# Mutants of a helical minibinder against a Neisseria DUF2513 protein

The binder covers a largely helical surface on a DUF2513 domain-containing protein from Neisseria. This surface runs from the target's N-terminus across a patch of aromatic and aliphatic side chains to its C-terminal helix, and the 71-residue binder lays two helices against it.

Target sequence: MKRGWDLIREILTALEEADGTDVRLMAKDFPDWPSESVSYHLWLLIQSGLIVGRCNHDMPRKGFQCYGVCMTWTGQEFLAAVRSDTAWKKIKTLLKNKAVDLSYESIKSAALEALKSSF

Starting binder: DKIAELRAIVSFLMLLKYEIIHNLRVEPEEYSEKELREKREAKRALEEAIAILRAITARLERERAAREGGN

This is the structural model for those sequences.
Amino acid sequence: MKRGWDLIREILTALEEADGTDVRLMAKDFPDWPSESVSYHLWLLIQSGLIVGRCNHDMPRKGFQCYGVCMTWTGQEFLAAVRSDTAWKKIKTLLKNKAVDLSYESIKSAALEALKSSF
Amino acid sequence: DKIAELRAIVSFLMLLKYEIIHNLRVEPEEYSEKELREKREAKRALEEAIAILRAITARLERERAAREGGN
């Protein structure tokens, strides 16, 4: 998943550029990436509430296909944050300081540190 | 904008959570029992962090609206 962050930005950027058109973006629109990987990332973005779109199955599997229509408002905020040095650097710093793993304690600590910086 | 930063962090955690959901459902045979346990623990931790951050974000949104006179 960490290697897919560039693809997430490409998909969101492409949907931003296609705003106001009837274009449905799908795997064929990202030829520099494996089709299965694009469909998987489209599914992630749909499930996470960052884009509007559809998939032919509720979960990734063989023959999985998705398309994206547009970003949600949350998706637009996320794209802005990923482009911003301030917010994205804070997130990366928290993960780096916790040895960049998905252990329960590392994630809980990152969330608690985010809480402290909000107060 | 602190609220926008919190929303971006929640979105990032949601992406990580759905990656784990996918890996557990589609490719469970690729992982040892220890790795499966670690992934389930990480998913639970992400769910907790997301819930906490959403609660704080909602409180800050209400406080901002009250200060700005937004109904």

All structures and binding effects described here are computed, and experiments would be needed to confirm them. Every mutation is in the binder, and each mutant is compared with its parent, the best design up to that point.

## 1. Positions 12 and 42

Phenylalanine 12 to arginine is paired with alanine 42 to glycine. Phe12 sits among the target's Trp5, Trp88, Ile91 and Leu95, while Ala42 meets its Leu102. Predicted binding is much weaker, and the mutant has no reliable placement. A charged group probably suits this hydrophobic cluster poorly, though glycine may also loosen the second helix.

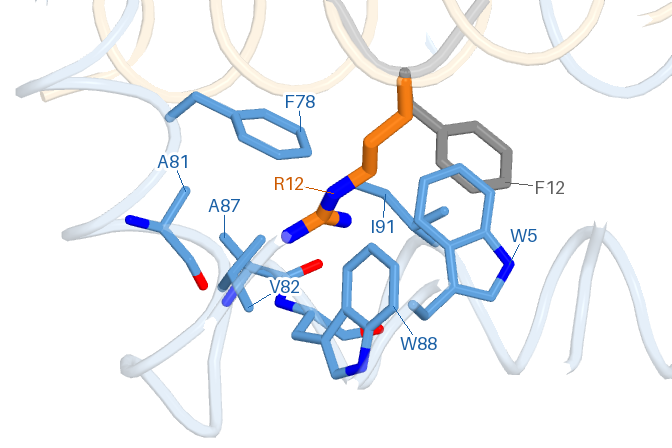
Phenylalanine 12 to arginine, overlaid on the parent's pose near target Trp5, Trp88 and Ile91, with the old side chain gray, the new one orange and target residues blue. Throughout, dashed lines are the polar contacts of just the one model drawn; the description keeps to bonds found in a majority of the models.

## 2. Positions 15 and 45

The mutations are leucine 15 to methionine and alanine 45 to glutamate. Leu15 nestles against target Trp5, Leu44, Leu45, Ser48, Leu50 and Phe78, and Ala45 against target Tyr104 and Ile107. The pair gives weaker predicted binding, with an uncertain binding mode. Methionine may fit less snugly than branched leucine, or glutamate may be unwelcome beside nonpolar groups.

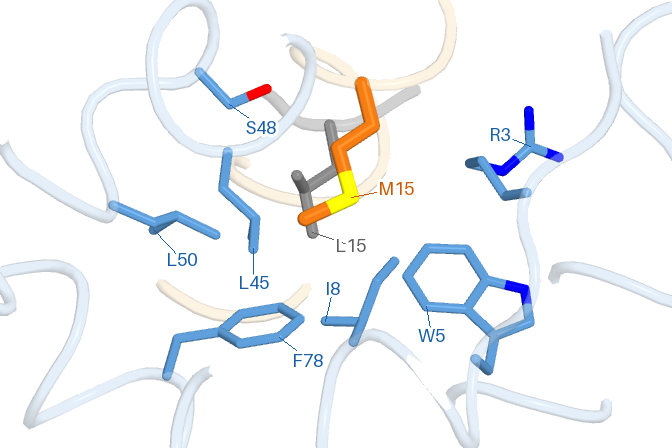
Leucine 15 to methionine, with target Trp5, Leu45, Leu50 and Phe78.

## 3. Positions 2 and 25

This mutant combines lysine 2 to arginine with arginine 25 to glutamate. Lys2 touches target Ser118 and hydrogen-bonds to its backbone, and Arg25 lies against target Met59. Predicted binding is much stronger, so this becomes the parent.

Those contacts persist, and Arg2 also reaches target Phe119. Elsewhere, binder Glu19 gains a salt bridge and a backbone hydrogen bond with target Arg3, and binder Glu27 bonds to the backbone of target Met1. The charge reversal may help the binder approach the basic N-terminus, but the two mutations' contributions cannot be separated.

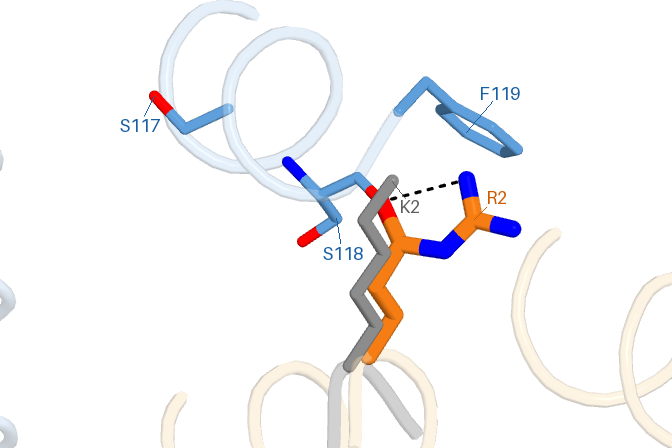
Lysine 2 to arginine, with target Ser117, Ser118 and Phe119.

## 4. Positions 15 and 48

Leucine 15 to lysine accompanies glutamate 48 to serine. Leu15 occupies the pocket around target Trp5, Ile8 and Phe78, and Glu48 hydrogen-bonds to target Tyr104. Predicted binding becomes far weaker, and no dependable complex emerges. Burying lysine's charge is likely to be costly, and serine may be too short to reach the tyrosine.

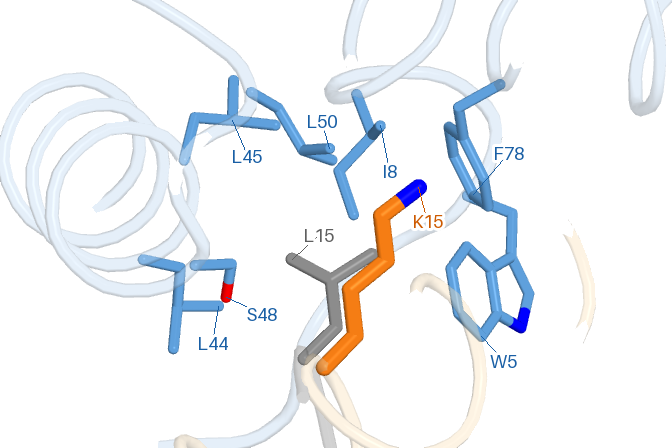
Leucine 15 to lysine, overlaid on the parent's pose among target Trp5, Ile8, Leu44 and Phe78.

## 5. Positions 12 and 19

Here phenylalanine 12 to valine comes with glutamate 19 to tyrosine. Phe12 contacts target Trp5, Trp88 and Leu95, while Glu19 lies by target Lys2 and pairs with Arg3. The result is much weaker predicted binding, with the binder's position unresolved. Valine probably underfills the hydrophobic cluster, and neutral tyrosine cannot replace a salt bridge.

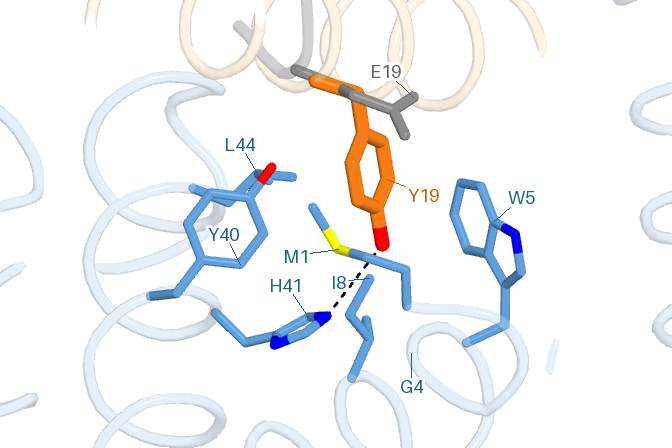
Glutamate 19 to tyrosine, with target Met1, Trp5, Tyr40 and Leu44.

## 6. Positions 21 and 23

Isoleucine 21 to valine and asparagine 23 to alanine alter residues that only graze target Met59 and Met1, respectively. Predicted binding is weaker. Val21 rests against the target's Met59, whereas Ala23 makes no lasting contact. These small differences do not clearly explain the loss.

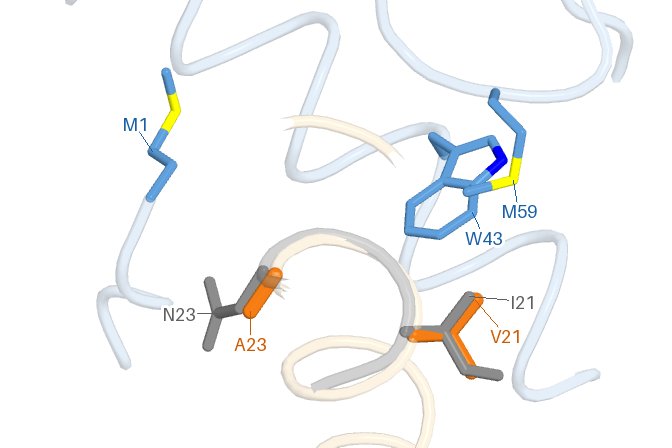
Isoleucine 21 to valine and asparagine 23 to alanine, with target Met1, Trp43 and Met59.

## 7. Positions 15 and 49

Leucine 15 to methionine returns, now with alanine 49 to histidine. Leu15 fills its hydrophobic pocket, and Ala49 brushes target Ile107 and Ala111. For this pair, predicted binding is far weaker.

Met15 keeps much of the pocket and makes a backbone hydrogen bond to target Ser48, but loses target Ile8. His49 meets target Ile107, displacing binder Ala45 as a contact there, and binder Arg2 and Glu19 lose their hydrogen bonds to the target backbone. Histidine's bulk may shift the binder, although methionine could share the blame.

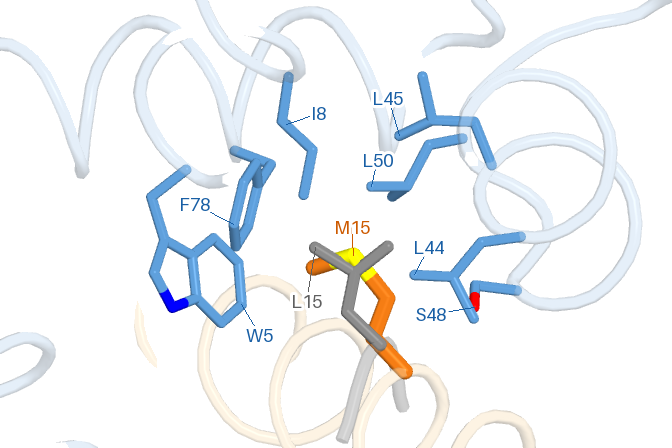
Leucine 15 to methionine, with target Trp5, Ile8, Ser48 and Phe78.

## 8. Positions 13 and 46

The mutations are leucine 13 to phenylalanine and leucine 46 to phenylalanine. Leu13 has no consistent target contact, and Leu46 touches target Ile107. Predicted binding is stronger, and both are carried forward.

Phe13 reaches target Ala110 and Ala111, Phe46 retains target Ile107, and binder Leu53 now meets target Leu115. Together, the larger rings plausibly fill space left by the small alanines of the target's C-terminal helix.

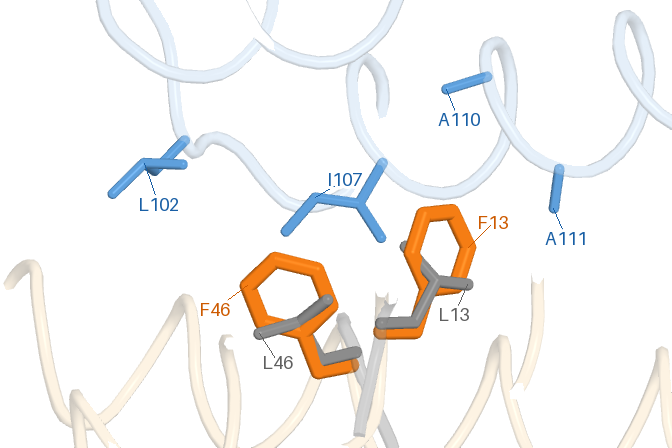
Leucine 13 to phenylalanine and leucine 46 to phenylalanine, with target Ile107, Ala110 and Ala111.

## 9. Positions 8 and 27

Alanine 8 to glycine is combined with glutamate 27 to asparagine. Ala8 lightly touches target Phe78 and Ala81, while Glu27, in the binder's loop, hydrogen-bonds to the backbone of target Met1. Much weaker predicted binding follows.

Gly8 only skims target Phe78, and Asn27 loses its hold. Binder Arg7 and Ser11 also lose packing with target Glu77 and Leu50, respectively. A more flexible first helix and a released loop may both contribute.

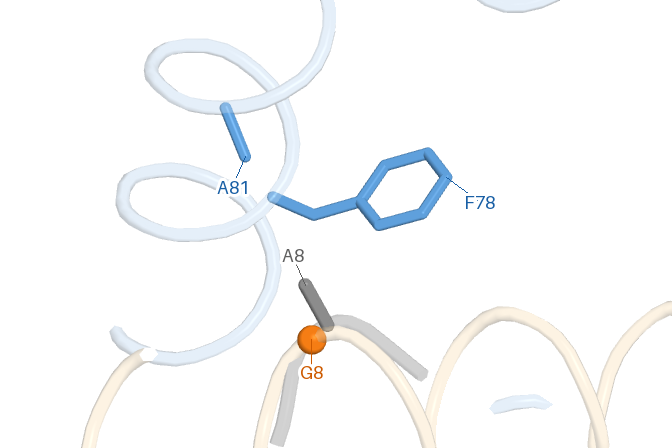
Alanine 8 to glycine, with target Phe78 and Ala81.

## 10. Positions 15 and 42

This mutant carries leucine 15 to tyrosine and alanine 42 to isoleucine. Leu15 is enclosed by target residues including Trp5, Leu44 and Phe78, and Ala42 adjoins target Leu102. Predicted binding is far weaker, and the model settles on no trustworthy arrangement. Both replacements add bulk, and tyrosine may overfill a pocket suited to leucine.

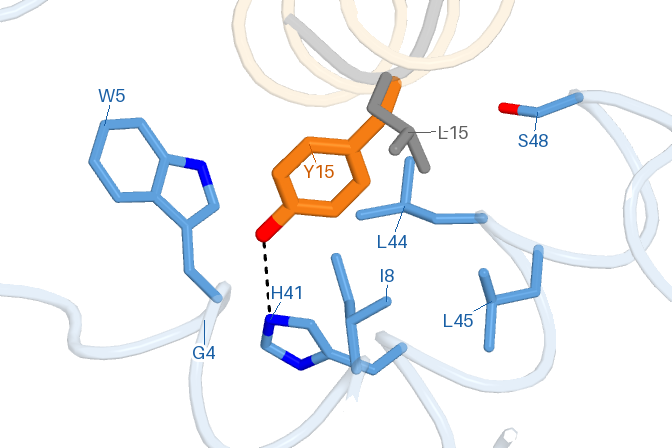
Leucine 15 to tyrosine, with target Trp5, Ile8, Leu44 and Leu45.

## 11. Positions 11 and 18

Serine 11 to aspartate joins tyrosine 18 to phenylalanine. Ser11 faces target Leu50 and Phe78, and Tyr18 lies along target Trp43 and Gln47. The mutant shows much weaker predicted binding and cannot be positioned reliably. A carboxylate against nonpolar side chains is a likely cause, though the missing tyrosine hydroxyl could matter too.

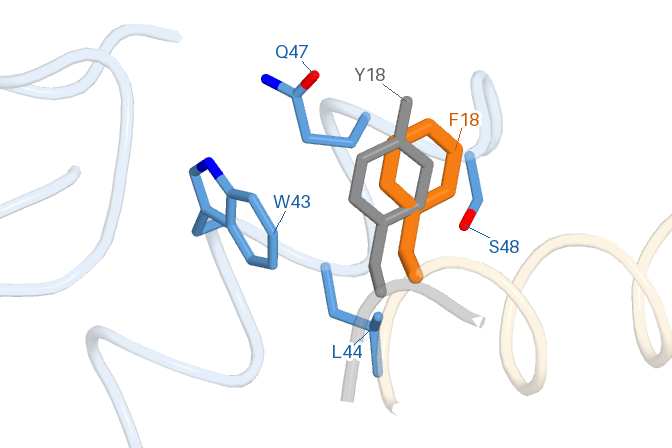
Tyrosine 18 to phenylalanine, with target Trp43, Leu44 and Gln47.

## 12. Positions 13 and 18

Phenylalanine 13 to glutamine is paired with tyrosine 18 to alanine. Phe13 covers target Ala110 and Ala111, and Tyr18 covers target Trp43 and Gln47. Predicted binding is far weaker, leaving the shape of the complex in doubt. Removing both rings probably sacrifices hydrophobic burial on either side of the first helix.

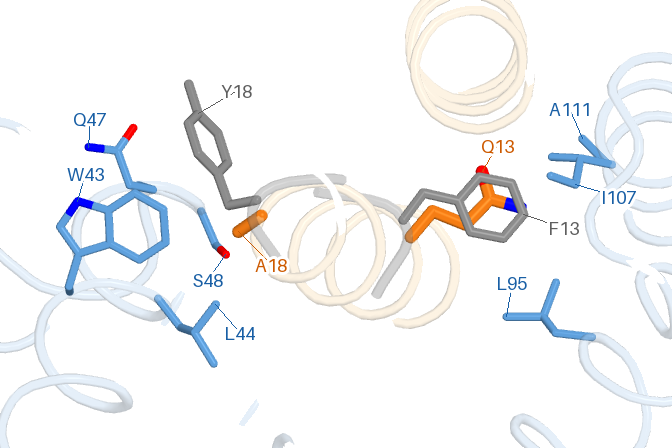
Tyrosine 18 to alanine and phenylalanine 13 to glutamine, with target Trp43, Gln47, Leu95 and Ala111.

## 13. Positions 22 and 45

The mutations are histidine 22 to tyrosine and alanine 45 to glycine. His22 sits among target Met1, Tyr40, Trp43 and Pro60, while Ala45 contacts target Tyr104 and Ile107. With stronger predicted binding, this mutant becomes the parent.

Tyr22 keeps the same neighbors, and Gly45 makes only glancing contact. Binder Leu16 gains target Trp5, while binder Val26 loses target Met59. Tyrosine may fill the aromatic corner better, or glycine may let the second helix settle differently; neither is tested alone.

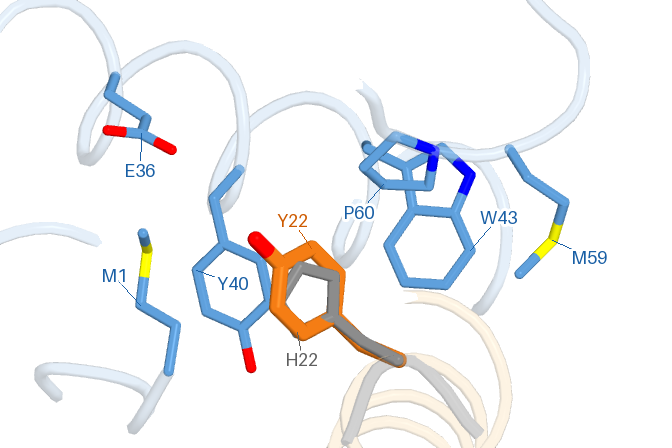
Histidine 22 to tyrosine, with target Met1, Tyr40, Trp43 and Pro60.

## 14. Positions 19 and 56

Glutamate 19 to glutamine comes with isoleucine 56 to glutamate. Glu19 holds target Arg3 through a salt bridge and a backbone hydrogen bond, and Ile56 touches target Leu115. Predicted binding is weaker.

Gln19 loses both links and merely brushes target Tyr40 and Leu44, while Glu56 stays against target Leu115. The second helix gains some packing, but binder Leu16 loses target Arg3 and Trp5. The lost ion pair and the new charge beside a leucine are both plausible costs.

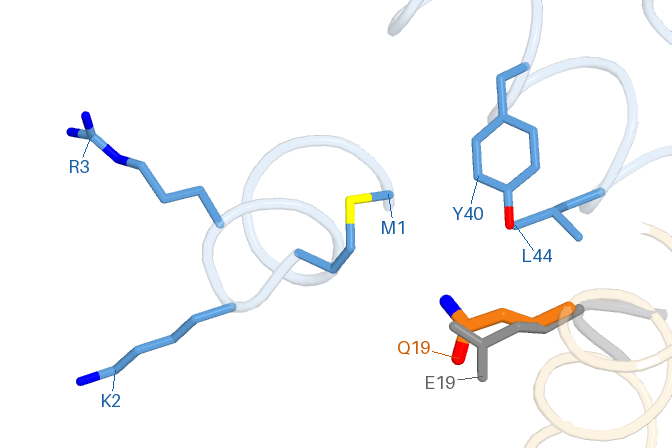
Glutamate 19 to glutamine, with target Arg3, Tyr40 and Leu44.

## 15. Positions 12 and 18

Phenylalanine 12 to arginine recurs, here with tyrosine 18 to tryptophan. Phe12 contacts target Trp5, Phe78, Trp88, Ile91 and Leu95, and Tyr18 contacts target Trp43 and Gln47. The combination makes predicted binding much weaker.

Arg12 keeps those neighbors except Phe78, and Trp18 adds a hydrogen bond to the backbone of target Gln47, while binder Asn23 loses its bond to target Met1. As in mutant 1, burying a charge may be the problem, even with most contacts retained.

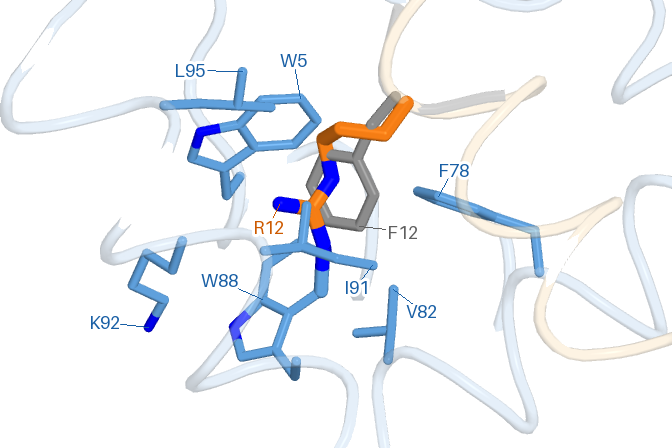
Phenylalanine 12 to arginine, with target Trp5, Phe78, Trp88, Ile91 and Leu95.

## 16. Positions 2 and 7

Arginine 2 to histidine accompanies arginine 7 to lysine. Arg2 touches target Ser118 and Phe119, and Arg7 both contacts target Glu77 and forms a salt bridge with it. Predicted binding is essentially unchanged, and the parent is kept.

His2 loses target Phe119 but hydrogen-bonds to the backbone of Ser118, and Lys7 preserves the salt bridge. These peripheral sites appear to tolerate substitutes that offer similar polar interactions.

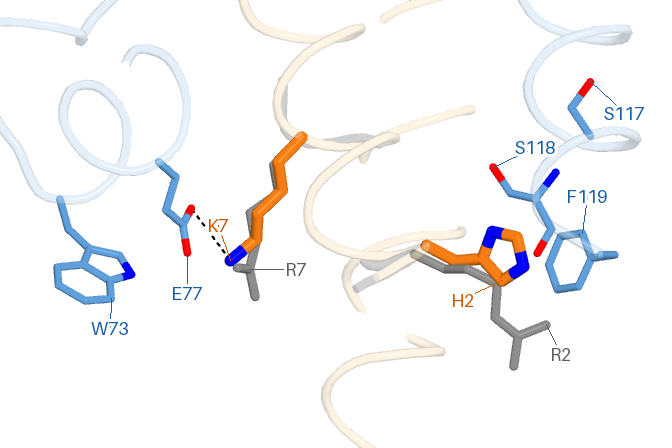
Arginine 2 to histidine and arginine 7 to lysine, with target Glu77, Ser118 and Phe119.

## The resulting design

Mutant 13 is the best overall, with a confidently modelled interface and much stronger predicted binding than the start. It carries Arg2, Phe13, Tyr22, Glu25, Gly45 and Phe46.

Final binder: DRIAELRAIVSFFMLLKYEIIYNLEVEPEEYSEKELREKREAKRGFEEAIAILRAITARLERERAAREGGN

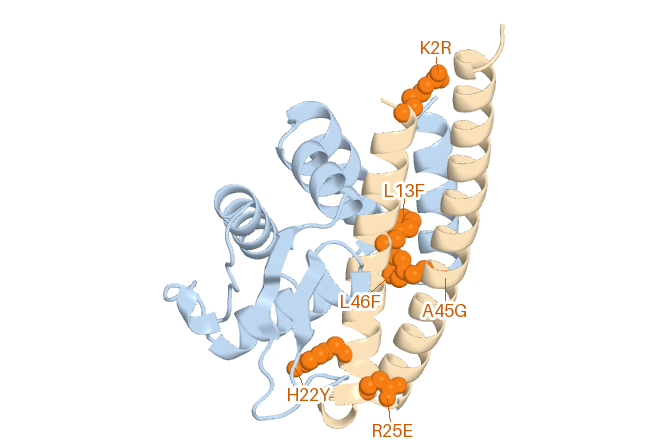
The final complex, with the target pale blue, the binder pale orange and side chains that differ from the start as orange spheres.

## What the target wants from a binder

Because mutations come in pairs, preferences at single positions are inferred. The predictions favor a hydrophobic core on the binder's first helix, with Phe12 against target Trp5 and Trp88, and Leu15 in the pocket lined by target Ile8, Leu44 and Phe78. They also favor binder Tyr18 and Tyr22 around target Trp43, and binder Phe13 and Phe46 toward the target's C-terminal helix.

At the edges, the favored designs place Glu19 against target Arg3, Glu27 by the target's N-terminus, glutamate at position 25 and a positive residue at position 7 opposite target Glu77. Position 2 appears more permissive.

The predictions argue against charges at binder positions 11, 12, 15 and 56, any tested replacement of Leu15 or Tyr18, glycine at position 8, and added bulk at positions 42, 45 and 49.